Biochemist: The target is a UspA domain-containing protein from octopus, possibly just one domain of it: MAAAPESAAMESDQKDSRVIAIAIDERDVAESAFQWYLDNLQRKDDFVVLIHILEYPSILMPTVSVLQQILHEMDEKLDTVEERCKEHLQKLQIKGKFRTGAGKSGPLIVDIAKQERATMIVMGSKGRGHTRRTLMGSVSDFVVHHSPIPVLVYRPLNATGKH

The starting minibinder is: SEVEELLADPNNMDPSEVRDGKDRMLAARDEFRRRGREYEAAQGGSPDDRQRALDDLADAAIQFRVARINALSSPN

Folding the sequences together gives this model.
């Protein structure tokens, strides 16, 4: 059989790198969904895109000076999240990058994942400020219904190990 | 002016030699500059027009900074 060199190359191609888009919370940059991916889904040579969405301020801007102050606070928050994400990826020796957006989280997560050619989106079922009364927050609900990319929604276990 | 000071903020400037995301960053920069001009043009208008122009400028400023950090975070 003269296919051995091609078979080795084909096996390397069969392990084509996945691009995993992981939506994160700014308070929880490496927590639930990312940790679950690491423990249960990760493959060698995955490329991870950590996505953070900055939800829009609803505050009316009385002056440009107030806008400058708000932009300064946003810059500090974004720099902090980006640095924590990059540091975490580097510490774990995971290939990846940070992406951010500002606006509506659901549409932006789907759009960024498409731009990065993600093969999967991983996210938590609930976002910041969400109550315990619903199974799925509005962001994850939107992503599941509108994503052309496979979506995994992580639901953390309770203290008894049940959903 | 206040707008000229805002536009001159280093965090609102495009980095040289960034390749990935450059088109998105430059489009966002152009939109930010356009809204700055519209905000200055609105200063003789009604309070509602001035507020709408400021809100639009704020949005464009935010989107340019997002596009800039994304371009810097991409591999060249």
């Amino acid at each position: 059989m003269a296919a051995a060199p091609e078979s080795a190359a084909m096996e390397s191609d069969q392990k084509d790198s996945r691009v995993i888009a992981i939506a994160i919370d700014e308070r929880d940059v490496a927590e639930s969904a990312f940790q679950w991916y690491l423990d249960n889904l990760q493959r060698k040579d995955d490329f991870v895109v950590l996505i953070h969405i900055l939800e829009y301020p609803s505050i009316l801007m009385p002056t440009v000076s107030v806008l400058q102050q708000i932009l300064h606070e946003m810059d500090e928050k974004l720099d902090t999240v980006e640095e924590r994400c990059k540091e975490h990826l580097q510490k774990l020796q995971i290939k990846g990058k940070f992406r951010t957006g500002a606006g509506k989280s659901g549409p932006l997560i789907v759009d960024i994942a498409k731009q990065e050619r993600a093969t999967m989106i991983v996210m938590g079922s609930k976002g910041r400020g969400h109550t315990r009364r619903t199974l799925m927050g509005s962001v994850s609900d939107f992503v599941v219904h509108h994503s052309p990319i496979p979506v995994l929604v992580y639901r953390p276990l309770n203290a008894t190990g049940k959903h | 002016s206040e707008v000229e000071e805002l536009l001159a903020d280093p965090n609102n400037m495009d980095p040289s030699e960034v390749r990935d995301g450059k088109d998105r960053m430059l489009a966002a920069r152009d939109e930010f500059r356009r809204r700055g001009r519209e905000y200055e043009a609105a200063q003789g208008g009604s309070p509602d027009d001035r507020q709408r122009a400021l809100d639009d400028l704020a949005d464009a400023a935010i989107q340019f900074r997002v596009a800039r950090i994304n371009a810097l975070s991409s591999p060249n």

Where do they meet?

Structural biologist: Mainly the binder's third helix lies against a target helix bearing Leu67, Leu71, Met74, Asp75, Leu78, Asp79 and Glu82. The target's loop around Met61 and its strand around Thr100 complete the site. All structures and outcomes here are computed, not measured.

Biochemist: Does mutating binder Glu2 to Asp retain, exceed or fall short of the starting design's binding?

Structural biologist: It retains it, by prediction. Either acid rests against target Val64 from the first helix, so shortening changes little. The start remains the current lead.

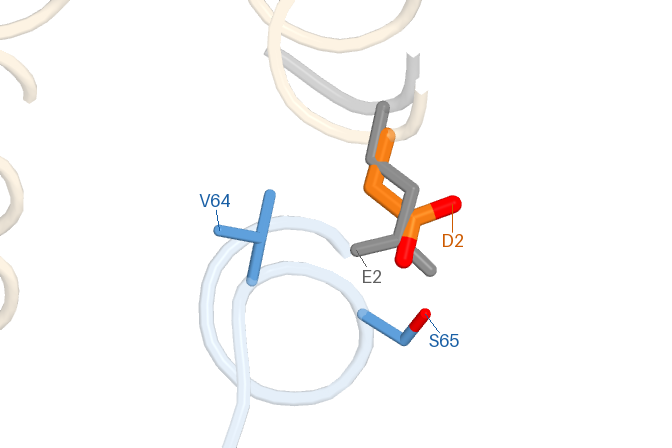
Glu2 to Asp near target Val64 and Ser65, with the old side chain gray, the new one orange and target residues blue. The close-ups each come from a single predicted structure, whose polar contacts are dashed; some don't hold up in repeat predictions, and the text doesn't count them.

Biochemist: With Asp55 to Arg, Ile69 to Arg and Ser73 to Asn, would the binder hold on more firmly?

Structural biologist: No, about as firmly in the model, so none is kept. Arg69 forms salt bridges with target Asp75, Asp79 and Glu82. Asn73 trades serine's hydrogen bond to target Glu82 for bonds to Lys86 and the Phe98 backbone. Position 55 only grazes the target either way. Gains and losses may cancel.

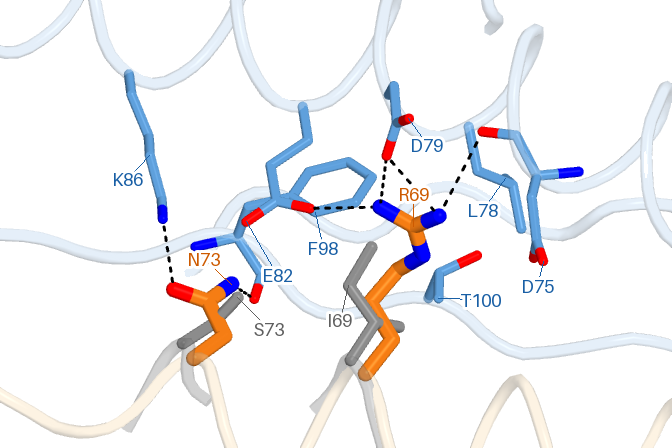
Ile69 to Arg and Ser73 to Asn near target Asp75, Asp79, Glu82, Lys86 and Phe98.

Biochemist: Your verdict on Leu54 to Arg, Leu57 to Phe and Arg65 to Asn: help, hindrance or neither?

Structural biologist: A large predicted hindrance, and the binder shifts position. In the third helix, Arg54 gives up leucine's packing against target Met61, Thr63 and Val64, Phe57 finds no lasting contact, and Asn65 loses the salt bridge to target Asp75. The blame can't be apportioned.

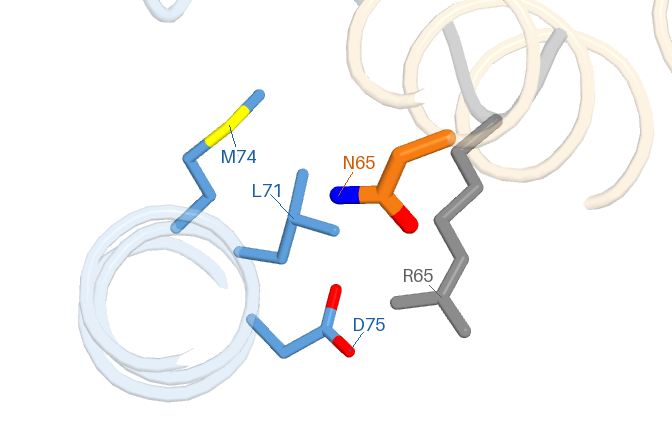
Arg65 to Asn near target Leu71, Met74 and Asp75, with the old binder laid onto the new pose.

Biochemist: Is Ile69 to Arg alone harmful or helpful to the complex?

Structural biologist: Helpful, as predicted, and it becomes the current lead. Isoleucine lay against target Leu78 and Glu82. Arginine keeps the Leu78 contact, pairs with Asp75, Asp79 and Glu82, and hydrogen-bonds to the Asp75 backbone. A long, positive side chain seems to suit this acidic patch. The earlier trial's accompanying mutations apparently masked that benefit.

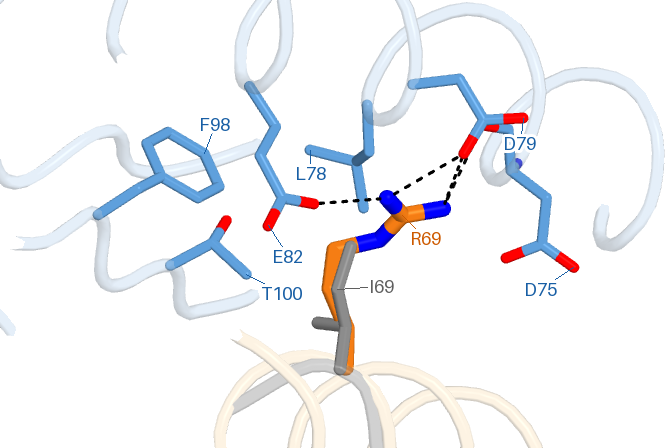
Ile69 to Arg among target Asp75, Leu78, Asp79 and Glu82.

Biochemist: Any binding benefit from Asp55 to Leu, Ile62 to Leu and Arg65 to Ile?

Structural biologist: None; the set is a predicted liability. Leu55 touches target Pro62 but loses the lead's hydrogen bond to the Met61 backbone. Leu62 adds packing against target Leu71 and Ala102, while Ile65 cannot form a salt bridge with Asp75. The lost polar bonds may outweigh the extra packing.

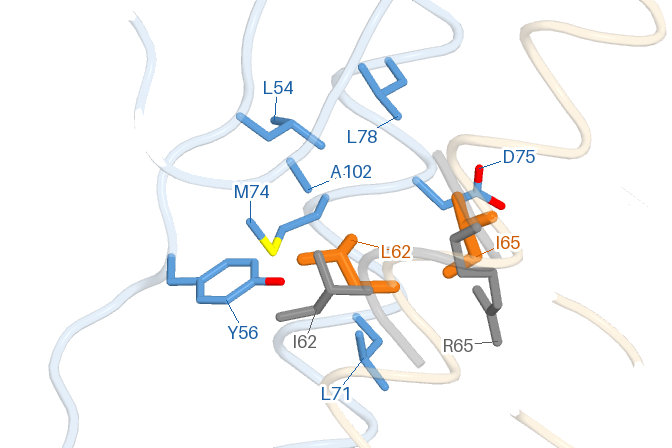
Ile62 to Leu and Arg65 to Ile near target Tyr56, Leu71, Met74 and Asp75.

Biochemist: Can Ala8 to Arg be regarded as beneficial for engaging the target?

Structural biologist: No, it is computed to be inconsequential and is dropped. At this first-helix position neither residue makes steady contact, so the new charge has no target partner.

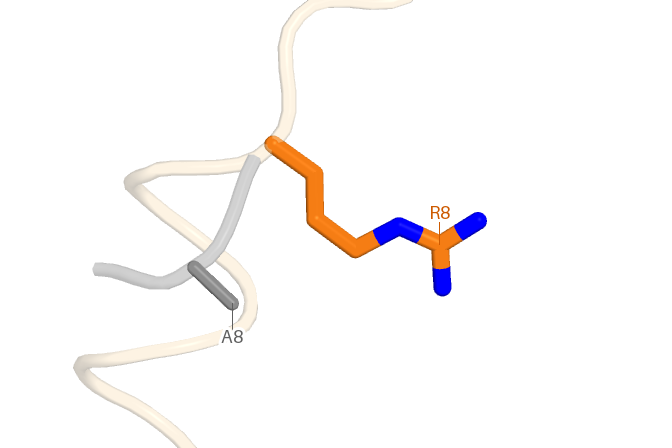
Ala8 to Arg, with the old binder laid onto the new pose and no target residue close enough to draw.

Biochemist: Does Arg33 to Phe match, beat or trail the current lead?

Structural biologist: It matches it in predicted binding, so the lead stands. This second-helix position is off the interface, and the ring finds no more of the target than arginine did.

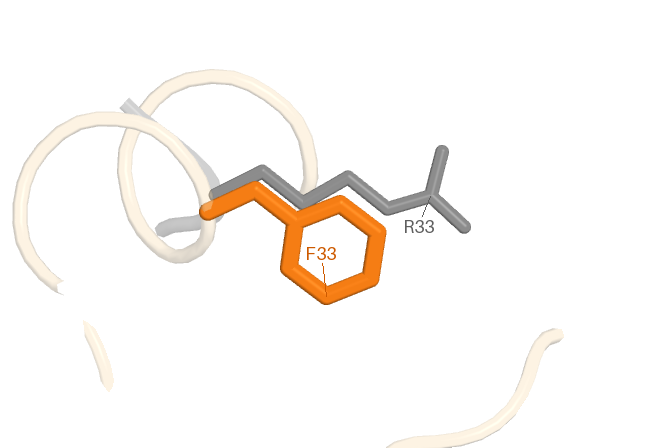
Arg33 to Phe, with no target residue close enough to draw.

Biochemist: Would Pro15 to Ile give a firmer hold?

Structural biologist: No, the expected hold is about the same, and proline stays. Removing it could loosen this binder loop, but neither residue engages the target.

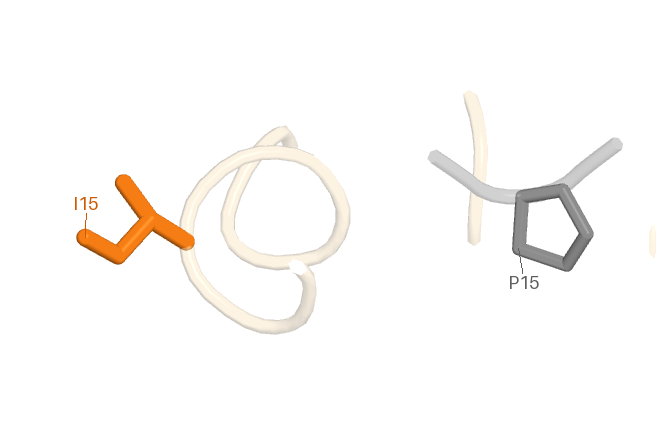
Pro15 to Ile, with the old binder laid onto the new pose and no target residue close enough to draw.

Biochemist: How do you judge Pro10 to Ala, Met13 to Phe and Phe32 to Leu?

Structural biologist: A predicted help, and all three join Arg69 in the current lead. They sit in the first helix, the following loop and the second helix, and none has steady target contact before or after. Their contacts don't explain the gain. An effect on the binder's own fold is possible, but no single mutation can be credited.

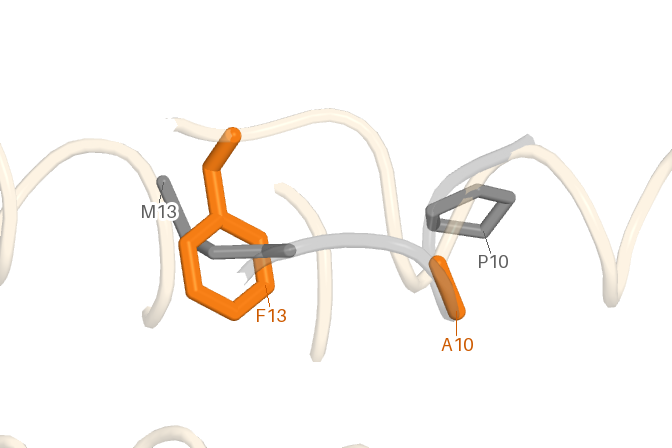
Pro10 to Ala and Met13 to Phe, with no target residue close enough to draw.

Biochemist: Does Ile62 to Val harm or help the complex?

Structural biologist: Neither; it is roughly neutral in the prediction, and isoleucine stays. Valine still nestles against target Tyr56 and Met74, so the missing carbon seems dispensable.

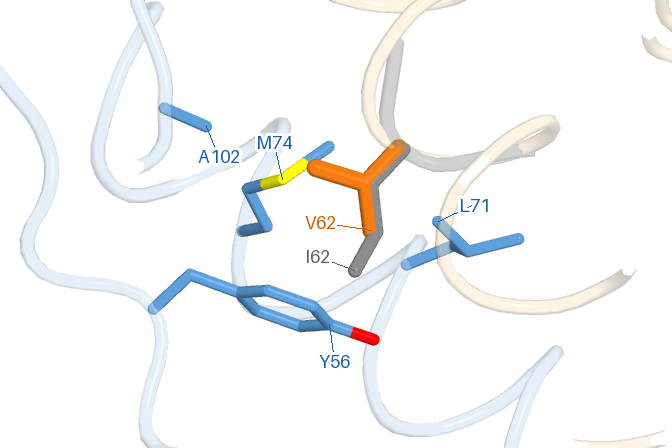
Ile62 to Val near target Tyr56, Leu71, Met74 and Ala102.

Biochemist: Is there anything to gain from Arg65 to Phe?

Structural biologist: No, predicted binding suffers. The ring still lies against target Leu71, but it meets Asp75 with no charge to offer and loses the Met74 contact. Binder Arg69 also loses its bond to the Asp75 backbone. This single mutation suggests that packing can't replace the salt bridge, consistent with the trials containing Asn65 and Ile65.

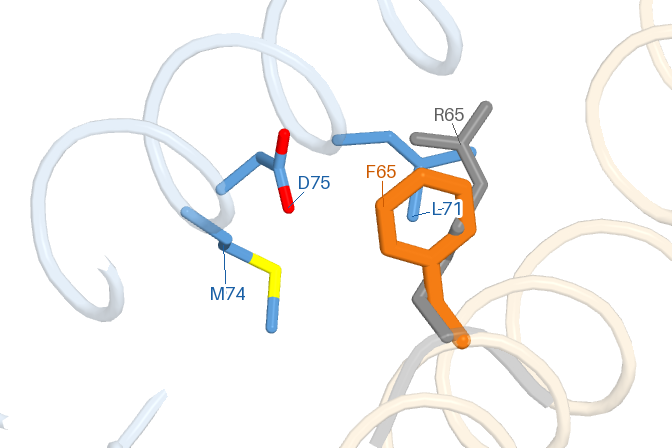
Arg65 to Phe near target Leu71, Met74 and Asp75.

Biochemist: Can Glu2 to Asp, Ser73 to Val and Pro75 to Val be called beneficial?

Structural biologist: No, they are modelled as detrimental. In this lead Glu2 hydrogen-bonds to target Ser65 and Gln68, whereas Asp2 only touches Val64. In the binder's tail, Val73 swaps hydrogen bonds to target Glu82 and Lys86 for packing on Phe98, and Val75 settles against Phe47. Asp2 was neutral in the starting design, which casts some suspicion on the tail, though the background has changed.

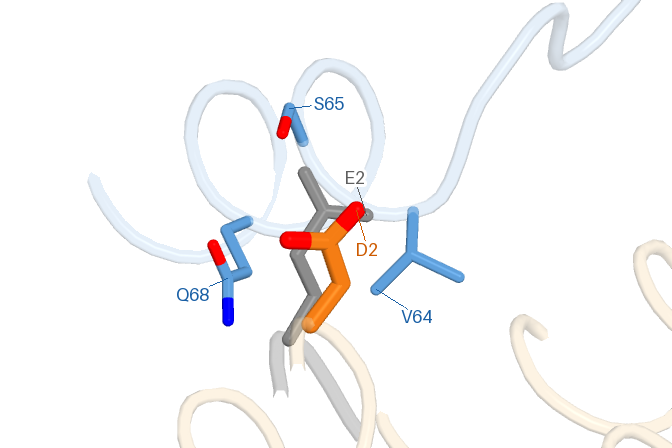
Glu2 to Asp near target Val64, Ser65 and Gln68.

Biochemist: Does Arg69 to Met retain, exceed or fall short of the current lead's binding?

Structural biologist: It falls short, by prediction. Methionine lies against target Leu78, Glu82, Phe98 and Thr100, but the salt bridges are gone. Like the original isoleucine, it leaves the acidic patch without a countercharge here, so length alone seems insufficient.

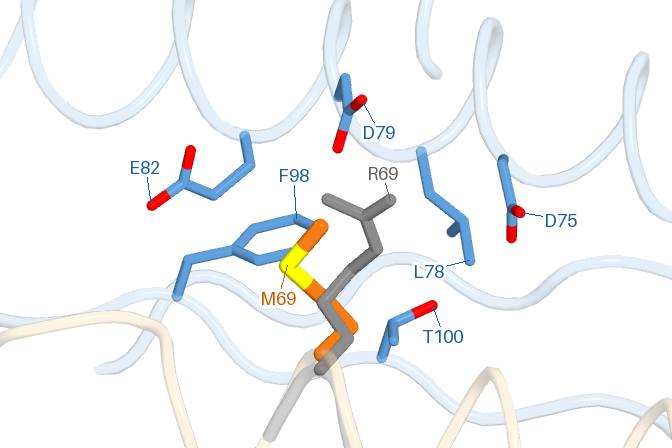
Arg69 to Met near target Asp75, Leu78, Asp79, Glu82 and Phe98.

Biochemist: Would Asn12 to Gln, Ser16 to Gln and Ser73 to Thr tighten the grip?

Structural biologist: No, the predicted grip is weaker. Loop positions 12 and 16 stay clear of the target. Thr73 keeps the hydrogen bond to target Glu82 but loses Lys86, and binder Asp20 loses its salt bridge to target Arg99. Those losses may matter, but no mutation is isolated.

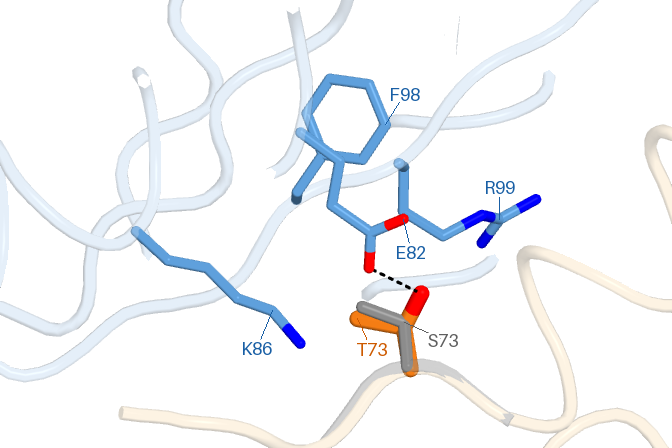
Ser73 to Thr near target Glu82, Lys86, Phe98 and Arg99.

Biochemist: What is your verdict on Val3 to Leu, Ala61 to Lys and Arg69 to Lys?

Structural biologist: A large hindrance to predicted binding. Leu3 loses valine's glancing contact with target Val64. Lys61 puts a long, charged side chain against hydrophobic target Leu71, where alanine sat. Lys69 still pairs with target Asp79 and Glu82 but loses Asp75. Arginine's broader tip may span the patch better, though Lys61 could equally be responsible.

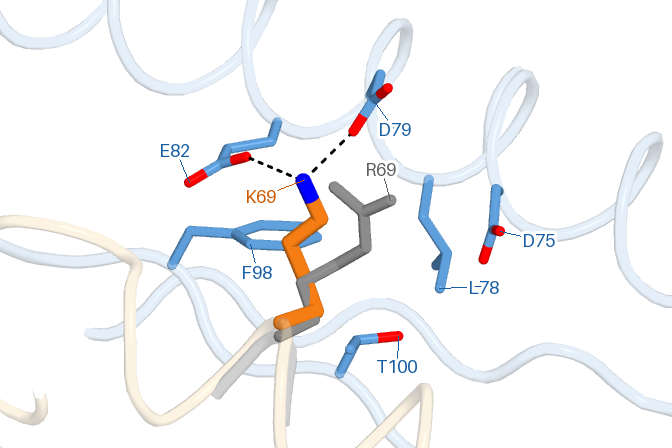
Arg69 to Lys near target Asp75, Leu78, Asp79 and Glu82.

Biochemist: Are Glu2 to Asp, Leu6 to Asn and Asn70 to Glu harmful or helpful?

Structural biologist: Very harmful in the prediction. Asp2 and Asn6 make no lasting contact, where Glu2 bonded to target Ser65 and Gln68 and Leu6 brushed Leu67, Gln68 and Leu71. Glu70 keeps asparagine's bond to the target's Thr100 backbone and gains a salt bridge with Arg99, but binder Asp20 loses its own with Lys97 and Arg99. The acids may compete, or the first helix's lost contacts may dominate.

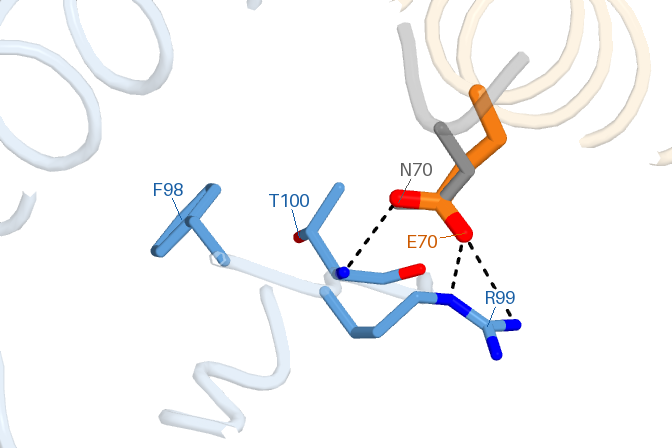
Asn70 to Glu near target Phe98, Arg99 and Thr100.

Biochemist: Which design comes out best overall?

Structural biologist: The one carrying Pro10 to Ala, Met13 to Phe, Phe32 to Leu and Ile69 to Arg. Its predicted binding is far better than the start's, and its interface is modelled with confidence: SEVEELLADANNFDPSEVRDGKDRMLAARDELRRRGREYEAAQGGSPDDRQRALDDLADAAIQFRVARRNALSSPN

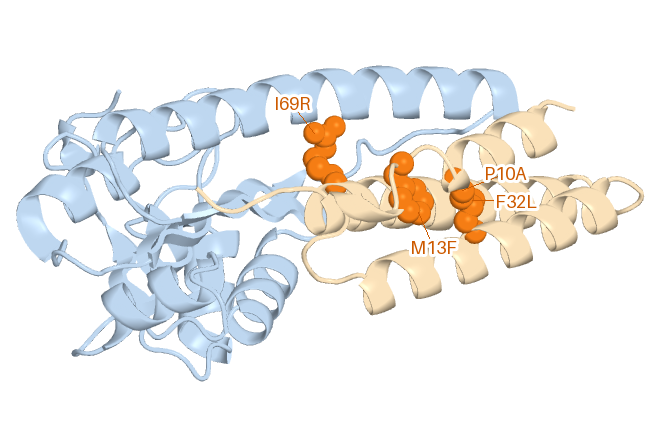
The final complex, with the target pale blue, the binder pale orange and side chains that differ from the start as orange spheres.

Biochemist: So what does this target want from a binder?

Structural biologist: The predictions favor arginines at binder positions 65 and 69, lying across target Leu71 and Leu78 while pairing with the acidic patch of Asp75, Asp79 and Glu82. That is the clearest evidence, because single hydrophobic replacements cost predicted binding at both.

Alongside them, the favored design keeps nonpolar binder residues Leu54, Ala58, Ala61, Ile62 and Val66 against the target, with valine also tolerated at 62. Binder Asp59 and Gln63 hydrogen-bond to target Tyr56, Asn70 to the Thr100 backbone, and Ser73 to Glu82 and Lys86, while Asp20 pairs with Lys97 and Arg99. Support for these is less direct, since most were changed only in groups or never.

The predictions argue against trading salt bridges for packing and, more tentatively, against charges at 54 or 61, an acid at 70, branched residues at 73, and stripping the first helix of its contacts. Single mutations away from the interface made little difference, although one such group helped for reasons its contacts don't reveal.